Binding a helical face of a HEPN domain-containing protein

An aspartate sits on a helix in the middle of this site, where the VH and VL domains of the starting antibody Fv both reach it. It belongs to the target, a HEPN domain-containing protein from Methanomicrobiales, and has charged neighbours along the helix and a hydrophobic patch farther on. Every structure and binding effect described here is a computational prediction, with nothing measured.

Target sequence: MTDYEEIGDRWIKQAVHDLQIAEKNLSIAGFDSAAFYSHQSVEKLLKGLISVSGRSIPRTHDLERLGVLLECPDEILPDLIDLMGDYQTSRYPDMSEVIPCEYYTEAIARDRIRKAQKIFAVLLYPDGSNP

Starting Fv: VH: QVQLTESGPGLVAPSQSLSITCTVSGFSLTSFNMHWVRQPPGKGLEWLVVINYNGSTAYNSALKSRLSISKDNSKSQVFLKMNSLQTDDTAMYYCARGISMSYWGQGTTLTVSS VL: DIELTQSPATLSVTPGDSVSLSCRASQSVYFLLHWYQQKSHESPRLLIKYITILASGIPSRFSGSGSGTDFTLSINSVETEDFGMYFCQQDQSNTRTFGGGTKLEIK

Predicted starting complex, target first:
């Protein structure tokens, strides 16, 4: 028997923590780690929301696929796509010609965190119009 | 199928100790966090303690010196102990399951009175 | 500890009214803010988790909003079964805390 709500709660709580870690890494110039945790926070949030809705979590790191499955608002789909590459690029020095600690700048890290924060706000706390 | 049932002494004299038990069914204590929460008559909810699925714990800061929590996974039981009871410890005591406390027992009343 | 302050303490309304209940945190709880309902002589019931997500079986007339330190539970068109106590609760700290509660009562 699978308790999708408890599983989803584990993923969402960790997602919120990962976003906080991404923000802390920015303040200590850990720009590659800030980008990694930006990606991870969003992946975990999407998976947690899928699970809370009573569905099994797909085994994928593809944020666009996860967003489509959740029927995410169109306004965040470009941000999901922009974050998708950071899973491998931020962690594996042999996955590109530029090692992560040299590729990720402060500007890139701030951009990734801003996108993750926007995705969290849209999905957990929709801004805006009253019904 | 998920059930949580609290049981305790009902009435206890001041300065004595409380021991209450949450007996669970329909799930394993190795898979869920368990909480104790109390509610004095006519007042709000006060979180007391959690025991995580792995046995680690966290306590209400104001009550930490008087509380202990333990569990027996094989008996499906969670135990709350509170020392040095006072009249303002009179409350309904609940156990609750999960990270988001989505399942609650019916509660057991403790009255602390001379 | 993170203190949660709920206001008002009591809210008297007629069925059909729409209402908002406030919860303020002494420091950021990020998205880890939950709402519970407790009807007379019943155990608490989880209503909303993570500010906005309705728990299983909760009617869509309930909604949550807010950010960081300032949160709102809204009930669109209160029904007679909605009268009771409402509590917010934070899970950002390992030491969880509840707000003091808002009593929703019939006018």
């Amino acid at each position: 028997m699978t308790d999708y709500e408890e599983i989803g709660d584990r993923w969402i709580k960790q997602a919120v923590h990962d976003l906080q870690i991404a923000e802390k890494n920015l303040s200590i110039a850990g720009f590659d780690s800030a980008a990694f945790y930006s990606h991870q926070s969003v992946e975990k949030l999407l998976k947690g929301l899928i699970s809370v809705s009573g569905r099994s979590i797909p085994r994928t790191h593809d944020l666009e696929r996860l967003g489509v499955l959740l029927e995410c608002p169109d306004e965040i789909l470009p941000d999901l796509i922009d974050l998708m590459g950071d899973y491998q690029t931020s962690r594996y020095p042999d996955m590109s010609e530029v090692i992560p600690c040299e590729y990720y700048t402060e500007a890139i890290a701030r951009d990734r965190i801003r996108k993750a924060q926007k995705i969290f706000a849209v999905l957990l706390y929709p801004d805006g119009s009253n019904p | 199928q998920v059930q949580l049932t609290e049981s305790g002494p009902g009435l206890v004299a001041p300065s004595q100790s409380l021991s209450i038990t949450c007996t669970v069914s329909g799930f394993s204590l190795t898979s869920f966090n368990m909480h104790w929460v109390r509610q004095p008559p006519g007042k709000g909810l006060e979180w007391l303690v959690v025991i995580n699925y792995n046995g680690s714990t966290a306590y209400n800061s104001a009550l930490k010196s008087r509380l202990s929590i333990s569990k027996d996974n094989s008996k499906s039981q969670v135990f709350l102990k509170m020392n040095s009871l006072q009249t303002d410890d009179t409350a309904m005591y609940y156990c609750a399951r999960g990270i988001s406390m989505s399942y609650w027992g019916q509660g057991t009343t403790l009255t602390v009175s001379s | 500890d993170i203190e949660l302050t709920q206001s008002p303490a009591t809210l008297s309304v007629t069925p059909g009214d729409s209402v908002s209940l406030s919860c303020r945190a002494s420091q950021s709880v990020y998205f880890l803010l939950h709402w519970y309902q407790q009807k007379s002589h019943e155990s608490p019931r989880l209503l909303i988790k993570y500010i906005t997500i309705l728990a299983s079986g909760i009617p869509s007339r309930f909604s949550g909003s807010g950010s960081g330190t300032d949160f709102t539970l809204s009930i669109n068109s209160v029904e007679t079964e909605d009268f009771g106590m409402y509590f917010c609760q934070q899970d950002q700290s390992n030491t969880r805390t509840f707000g003091g509660g808002t009593k929703l009562e019939i006018k």

Numbering runs sequentially along each chain. Binder residues carry VH or VL, and unprefixed residues are the target's. The aspartate is Asp9. At the start, VH covers Asp3, Glu6 and Arg10, while VL runs past Lys13 and Val16 to Leu124 and Tyr125.

Round 1 makes VH Phe32Tyr, and predicted binding is stronger. This CDR-H1 ring already lies against Asp3 and Glu6. Tyrosine keeps that packing and adds a hydrogen bond to Asp3, probably the source of the gain, since a hydroxyl is a natural donor for a carboxylate. The variant becomes the running best.

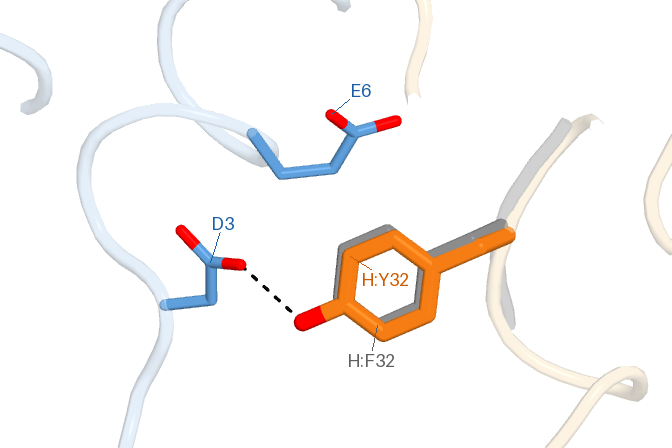
VH Phe32Tyr beside Asp3 and Glu6, with the old side chain gray, the new one orange and target residues blue. Throughout, dashed lines are the polar contacts of just the one model drawn; the description keeps to bonds found in a majority of the models.

With VL Phe31Tyr in round 2, the modelled interface improves, and the edit is kept. Either ring at this CDR-L1 position rests on Val16, Phe120, Leu124 and Tyr125. No new hydrogen bond appears, while VL Thr52 loses touch with Pro126 and VL Ser67 with Tyr125, so the contacts do not explain the gain.

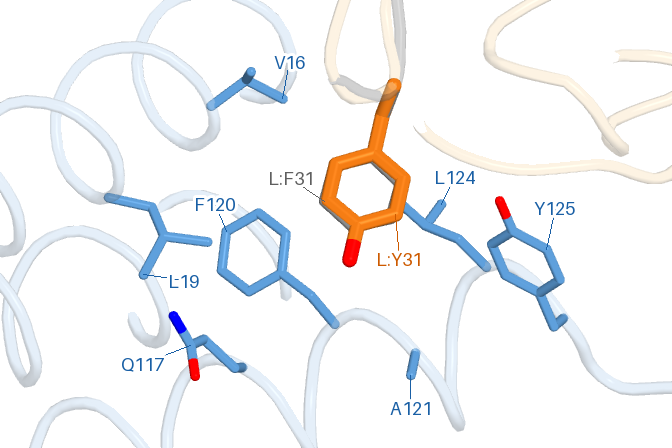
VL Phe31Tyr among target residues including Val16, Phe120, Leu124 and Tyr125.

Round 3 combines VL Lys49Ser + VL Tyr50Phe + VL Thr52Leu, and predicted binding is much weaker. The framework lysine had a salt bridge to Asp9, which serine hardly reaches. In CDR-L2, phenylalanine still packs against the helix but cannot hydrogen-bond to Asp9, and leucine trades a hydrogen bond to the Leu124 backbone for broader packing. The lost polar partners are the likely cost, though the edits cannot be weighed separately. None is kept.

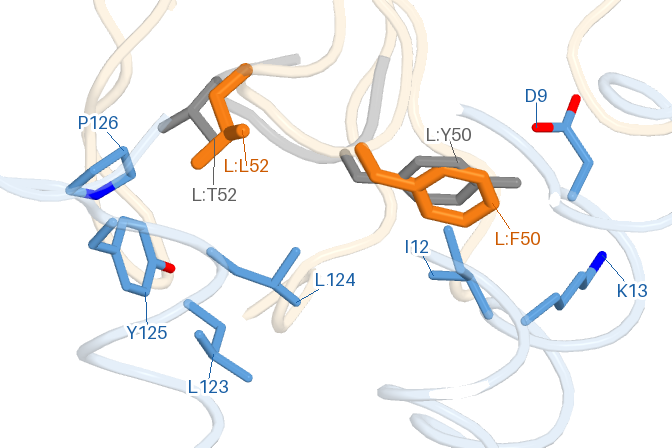
VL Tyr50Phe and VL Thr52Leu, with Asp9, Ile12, Lys13 and the stretch from Leu123 to Pro126.

In round 4, VL Tyr31Asp makes the modelled interface deteriorate sharply, and it is dropped. Aspartate still touches Val16 and Leu124 and gains a hydrogen bond to Tyr125, but it loses Phe120. So short a side chain may hold its charge against the hydrophobic patch while replacing little of the ring's surface.

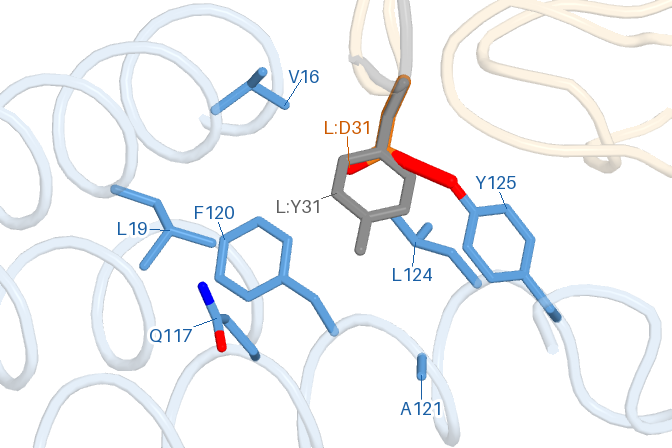
VL Tyr31Asp with Val16, Phe120, Leu124, Tyr125 and their neighbours.

Round 5 tries VL Tyr30His + VL Ile51Ser + VL Asp91Gly, and predicted binding is far weaker. In the running best, these positions supply packing on Gln20, packing on Tyr125 and a salt bridge to Lys13, respectively. The variant cannot be placed reliably on the target, so it offers no new contacts to read. Shrinking residues in all three VL loops may remove too much support, and the set is discarded.

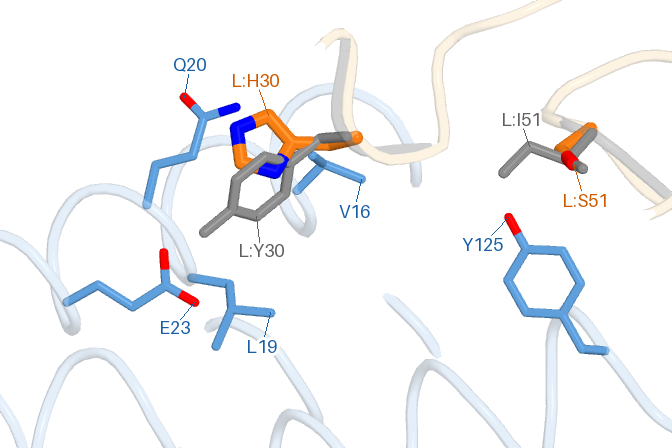
VL Tyr30His and VL Ile51Ser, shown with Val16, Gln20, Glu23 and Tyr125.

Under VH Ile99Leu + VL Tyr50Lys + VL Arg96Gly, in round 6, the modelled interface deteriorates greatly. The CDR-H3 leucine keeps the backbone hydrogen bond to Glu6 but shifts its packing from Glu6 toward Lys13. Lysine forms a salt bridge to Asp9 in place of the tyrosine's hydrogen bond and ring contact, and glycine removes a positive charge near Lys13. Both charge changes look favorable, so lost packing or a looser CDR-L3 may outweigh them. VL Leu32 also leaves Lys13, and VL Thr52 stops packing against Leu124. The running best stands.

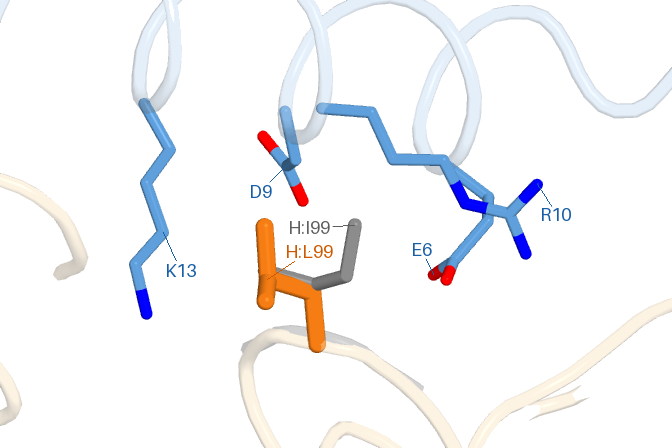
VH Ile99Leu alongside Glu6, Asp9, Arg10 and Lys13.

Round 7 brings VH Tyr53His + VL Leu32Glu + VL Ile51Trp, with much weaker predicted binding, and nothing is carried forward. The original residues lie against Arg10, against Lys13 and Val16, and against Tyr125, respectively. No trustworthy bound arrangement emerges for the variant. A carboxylate beside Val16 or a bulky indole beside Tyr125 could be responsible, but that is conjecture.

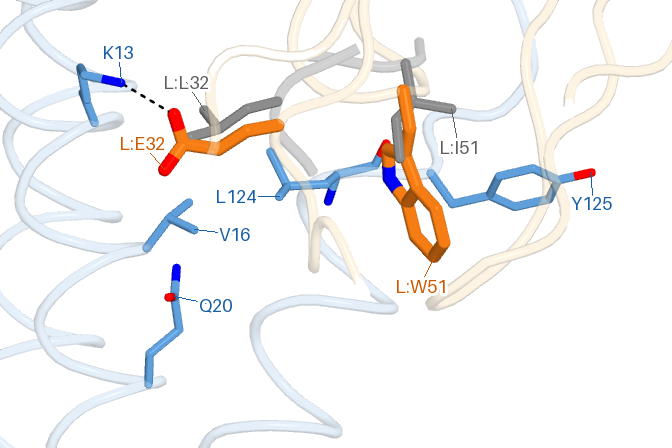
VL Leu32Glu and VL Ile51Trp, shown with Lys13, Val16, Gln20, Leu124 and Tyr125.

Round 8 brings VH Ser31Asp + VH Ile99Thr + VL Tyr31Glu, with stronger predicted binding, and all three enter the running best. VH Ser31 has no stable contact by this stage, whereas aspartate touches Met1 and makes a backbone hydrogen bond to Arg10. VH Thr99 gives up packing on Glu6 and Arg10 but keeps the backbone bond to Glu6 and adds a side-chain one, a good use of a hydroxyl on this acidic stretch.

VL Glu31 leaves Val16 and Phe120, stays on Leu124 and Tyr125, and hydrogen-bonds to the latter. Its extra methylene may place the charge better than aspartate does, or the VH edits may be covering a loss. Elsewhere, packing appears on Met1, Lys13 and Pro131, while hydrogen bonds from VL Tyr50 to the Asp9 side chain and from VL Gly66 to Tyr125 disappear. No single edit can take the credit.

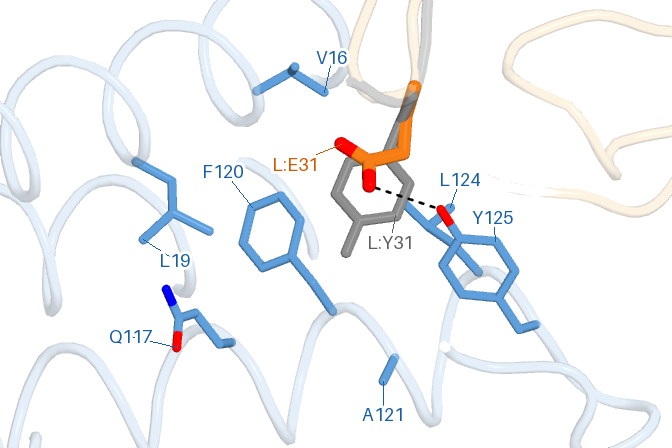
VL Tyr31Glu among target residues including Val16, Phe120, Leu124 and Tyr125.

In round 9, VL Tyr30Thr leaves predicted binding far weaker, so tyrosine stays. The CDR-L1 ring reaches Gln20, whereas threonine touches Val16 instead. VL Glu31 loses its hydrogen bond to Tyr125, and VL Lys49 and VL Tyr50 lose some packing, although the latter regains its bond to Asp9. The ring may help seat VL as a whole.

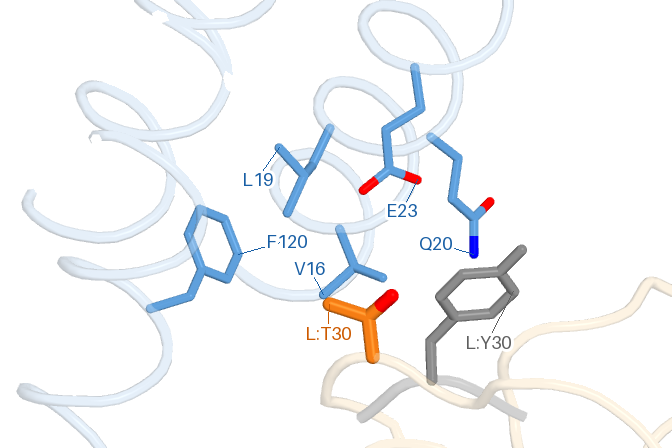
VL Tyr30Thr with Val16, Leu19, Gln20, Glu23 and Phe120.

Round 10 makes VL Leu32Gln + VL Tyr50Arg + VL Gln92Leu, and the modelled interface deteriorates severely. The old residues hold the helix from Asp9 to Gln20, but the variant docks differently. Glutamine hydrogen-bonds to Thr105, arginine only grazes it, and leucine lies on Ala107, Ile108 and Asp111. These contacts probably reflect loss of the original site more than any merit of the new one, and the edits are set aside.

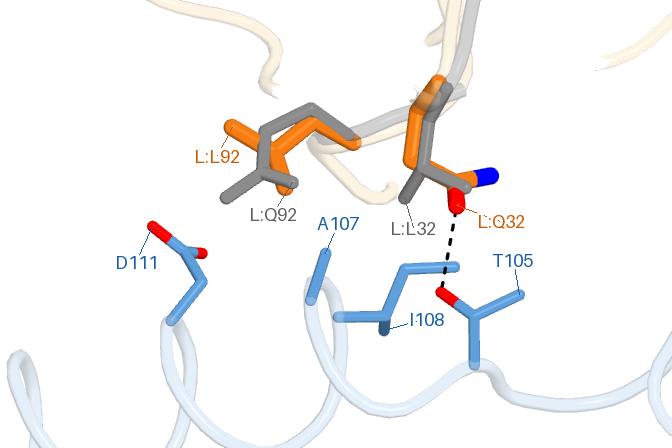
VL Leu32Gln and VL Gln92Leu near Thr105, Ala107, Ile108 and Asp111, with the old binder superposed on the new pose.

With VL Ile51Arg in round 11, predicted binding is weaker. This CDR-L2 position packs against Tyr125 either way, and arginine adds a hydrogen bond to it. However, VL Glu31 loses its own bond to that tyrosine, so the edit seems only to exchange partners while bringing in a flexible, charged side chain. Isoleucine is retained.

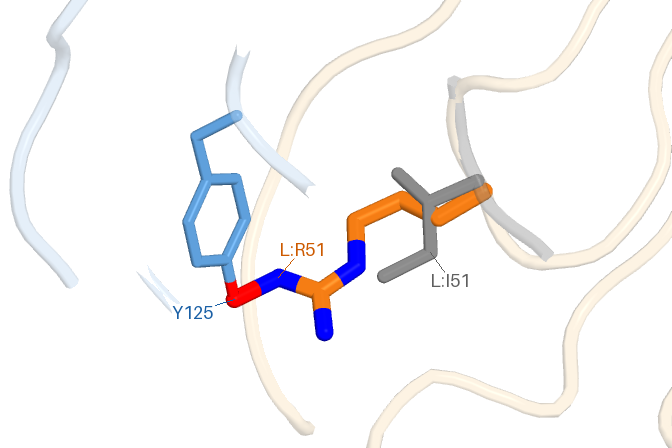
VL Ile51Arg next to Tyr125.

Round 12 tests VL Leu32Val, and the modelled interface deteriorates markedly. Leucine spans Lys13 and Val16, roughly a helical turn apart, while valine reaches only Val16. VL Ser67 also loses Pro131. The missing carbon seems to matter for reaching the lysine, and the edit is dropped.

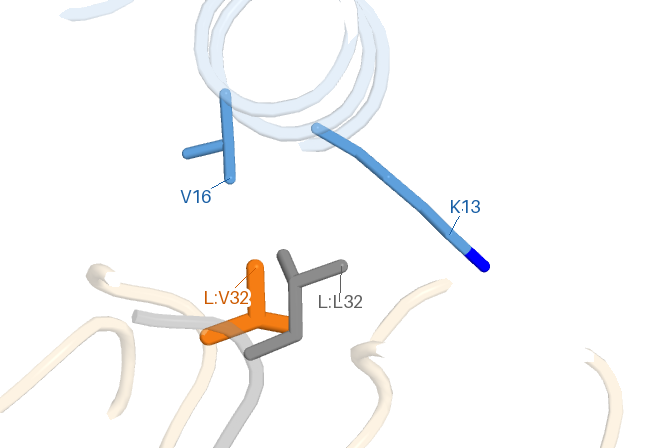
VL Leu32Val beside Lys13 and Val16.

After VL Arg96Tyr in round 13, predicted binding is essentially unchanged. The CDR-L3 arginine holds a positive charge close to Lys13, and tyrosine replaces that apparent repulsion with a hydrogen bond. Yet VL Tyr50 and VL Asp91 both stop packing against Lys13, which may cancel the benefit. The running best keeps arginine.

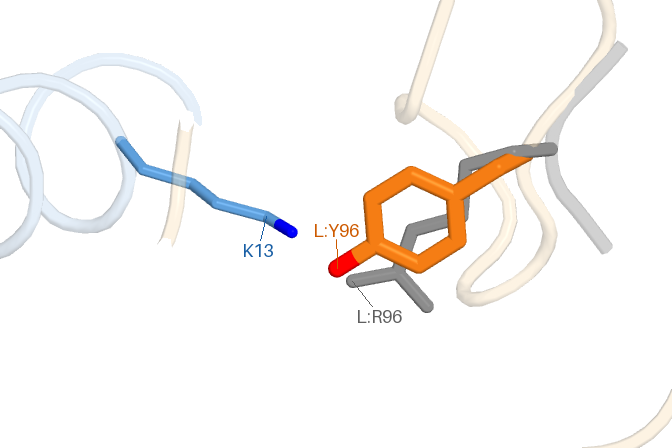
VL Arg96Tyr next to Lys13.

Round 14 takes VL Leu32Gln alone, and predicted binding is weaker. Like valine, glutamine keeps Val16 and loses Lys13, while VL Asp91 exchanges packing on that lysine for a backbone hydrogen bond. Its length may make it less costly than valine, but an amide is probably a poorer match than leucine for the lysine's aliphatic stem. Leucine stays.

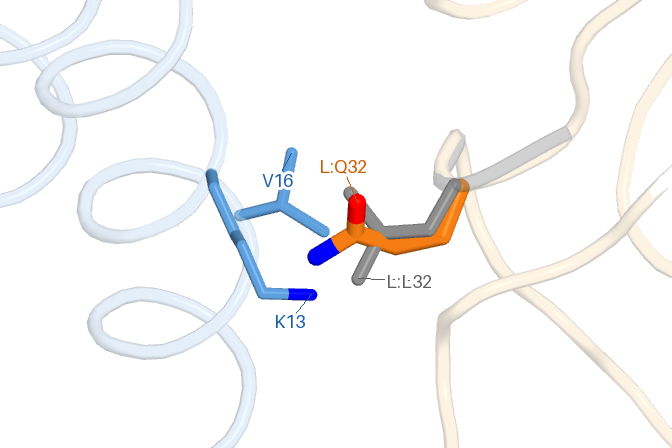
VL Leu32Gln beside Lys13 and Val16.

In round 15, VH Tyr32Val + VH Thr99Arg + VL Leu32Glu gives far weaker predicted binding and is discarded. The edits remove the hydroxyls that bond to Asp3 and Glu6, along with the leucine across Lys13 and Val16. The variant's placement is too uncertain to show what replaces them, and any of these losses could contribute.

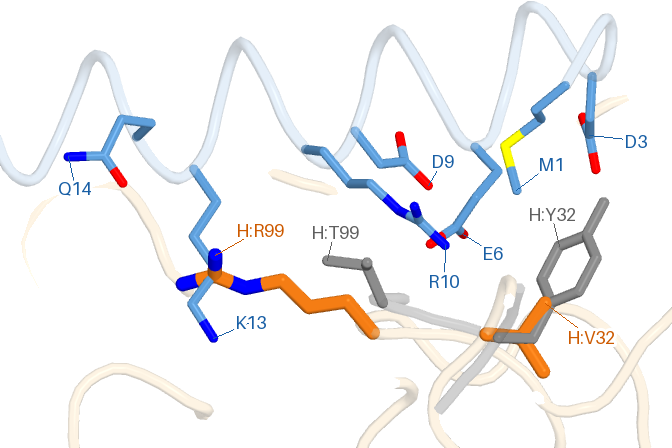
VH Thr99Arg and VH Tyr32Val near Met1, Asp3, Glu6, Asp9 and Arg10, with the variant superposed on the earlier design's pose.

Round 16 combines VH Gly98Lys + VL Tyr30Lys + VL Thr52Arg, and the modelled interface deteriorates steeply. Where glycine only brushed Glu6, VH Lys98 forms salt bridges to Asp3 and Glu5. VL Lys30 keeps Gln20 and pairs with Glu23, and VL Arg52 bonds to the backbone of Leu123 as well as Leu124. Against that, VH Arg97 loses its salt bridge to Asp3, and VL Tyr50 and VL Asp91 lose packing on Lys13. The new ion pairs may not repay their desolvation and the contacts they displace. These edits are not kept.

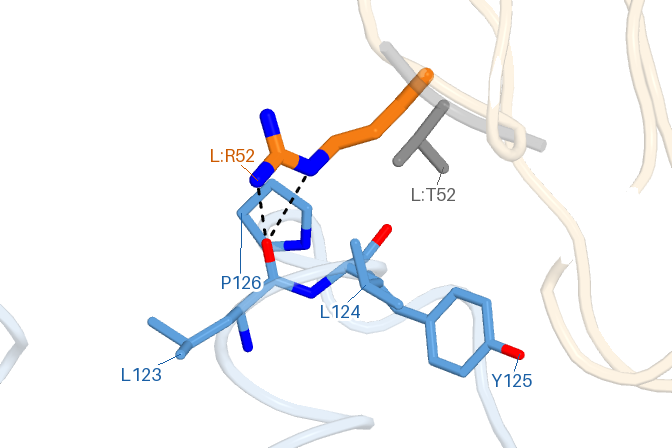
VL Thr52Arg beside Leu123, Leu124, Tyr125 and Pro126.

The best design overall is the one from round 8, which differs from the start by VH Ser31Asp + VH Phe32Tyr + VH Ile99Thr + VL Phe31Glu. Its predicted binding is far stronger than the starting Fv's, and its interface is modelled with confidence.

Final Fv: VH: QVQLTESGPGLVAPSQSLSITCTVSGFSLTDYNMHWVRQPPGKGLEWLVVINYNGSTAYNSALKSRLSISKDNSKSQVFLKMNSLQTDDTAMYYCARGTSMSYWGQGTTLTVSS VL: DIELTQSPATLSVTPGDSVSLSCRASQSVYELLHWYQQKSHESPRLLIKYITILASGIPSRFSGSGSGTDFTLSINSVETEDFGMYFCQQDQSNTRTFGGGTKLEIK

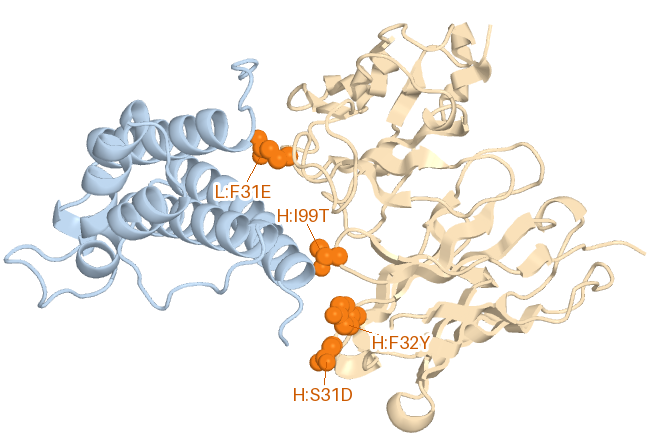
The whole final complex, with the target pale blue, the binder pale orange and the side chains that differ from the start as orange spheres.

On the target's acidic stretch, the predictions favor well-placed hydroxyls and the existing salt bridges: VH Tyr32 and VH Arg97 at Asp3, VH Thr99 at Glu6, and VH Ser100, VL Lys49 and VL Tyr50 at Asp9. Of these, only VH Tyr32 is tested alone. Farther along, they favor a nonpolar side chain that spans Lys13 and Val16, as VL Leu32 does, and the ring of VL Tyr30 against Gln20, with VL Asp91 pairing with Lys13. Around Leu124 and Tyr125, the favored arrangement has VL Ile51 packing and VL Thr52 bonding to the target backbone. At VL position 31, tyrosine helps by itself, while glutamate is supported only alongside VH Asp31 and VH Thr99.

The predictions argue against aspartate at VL 31, a shorter or polar residue at VL 32, a small one at VL 30, and stripping Asp9 of its partners. They also discourage adding lysine or arginine simply because the surface is acidic, since a new salt bridge or hydrogen bond here often comes at the expense of contacts already in place.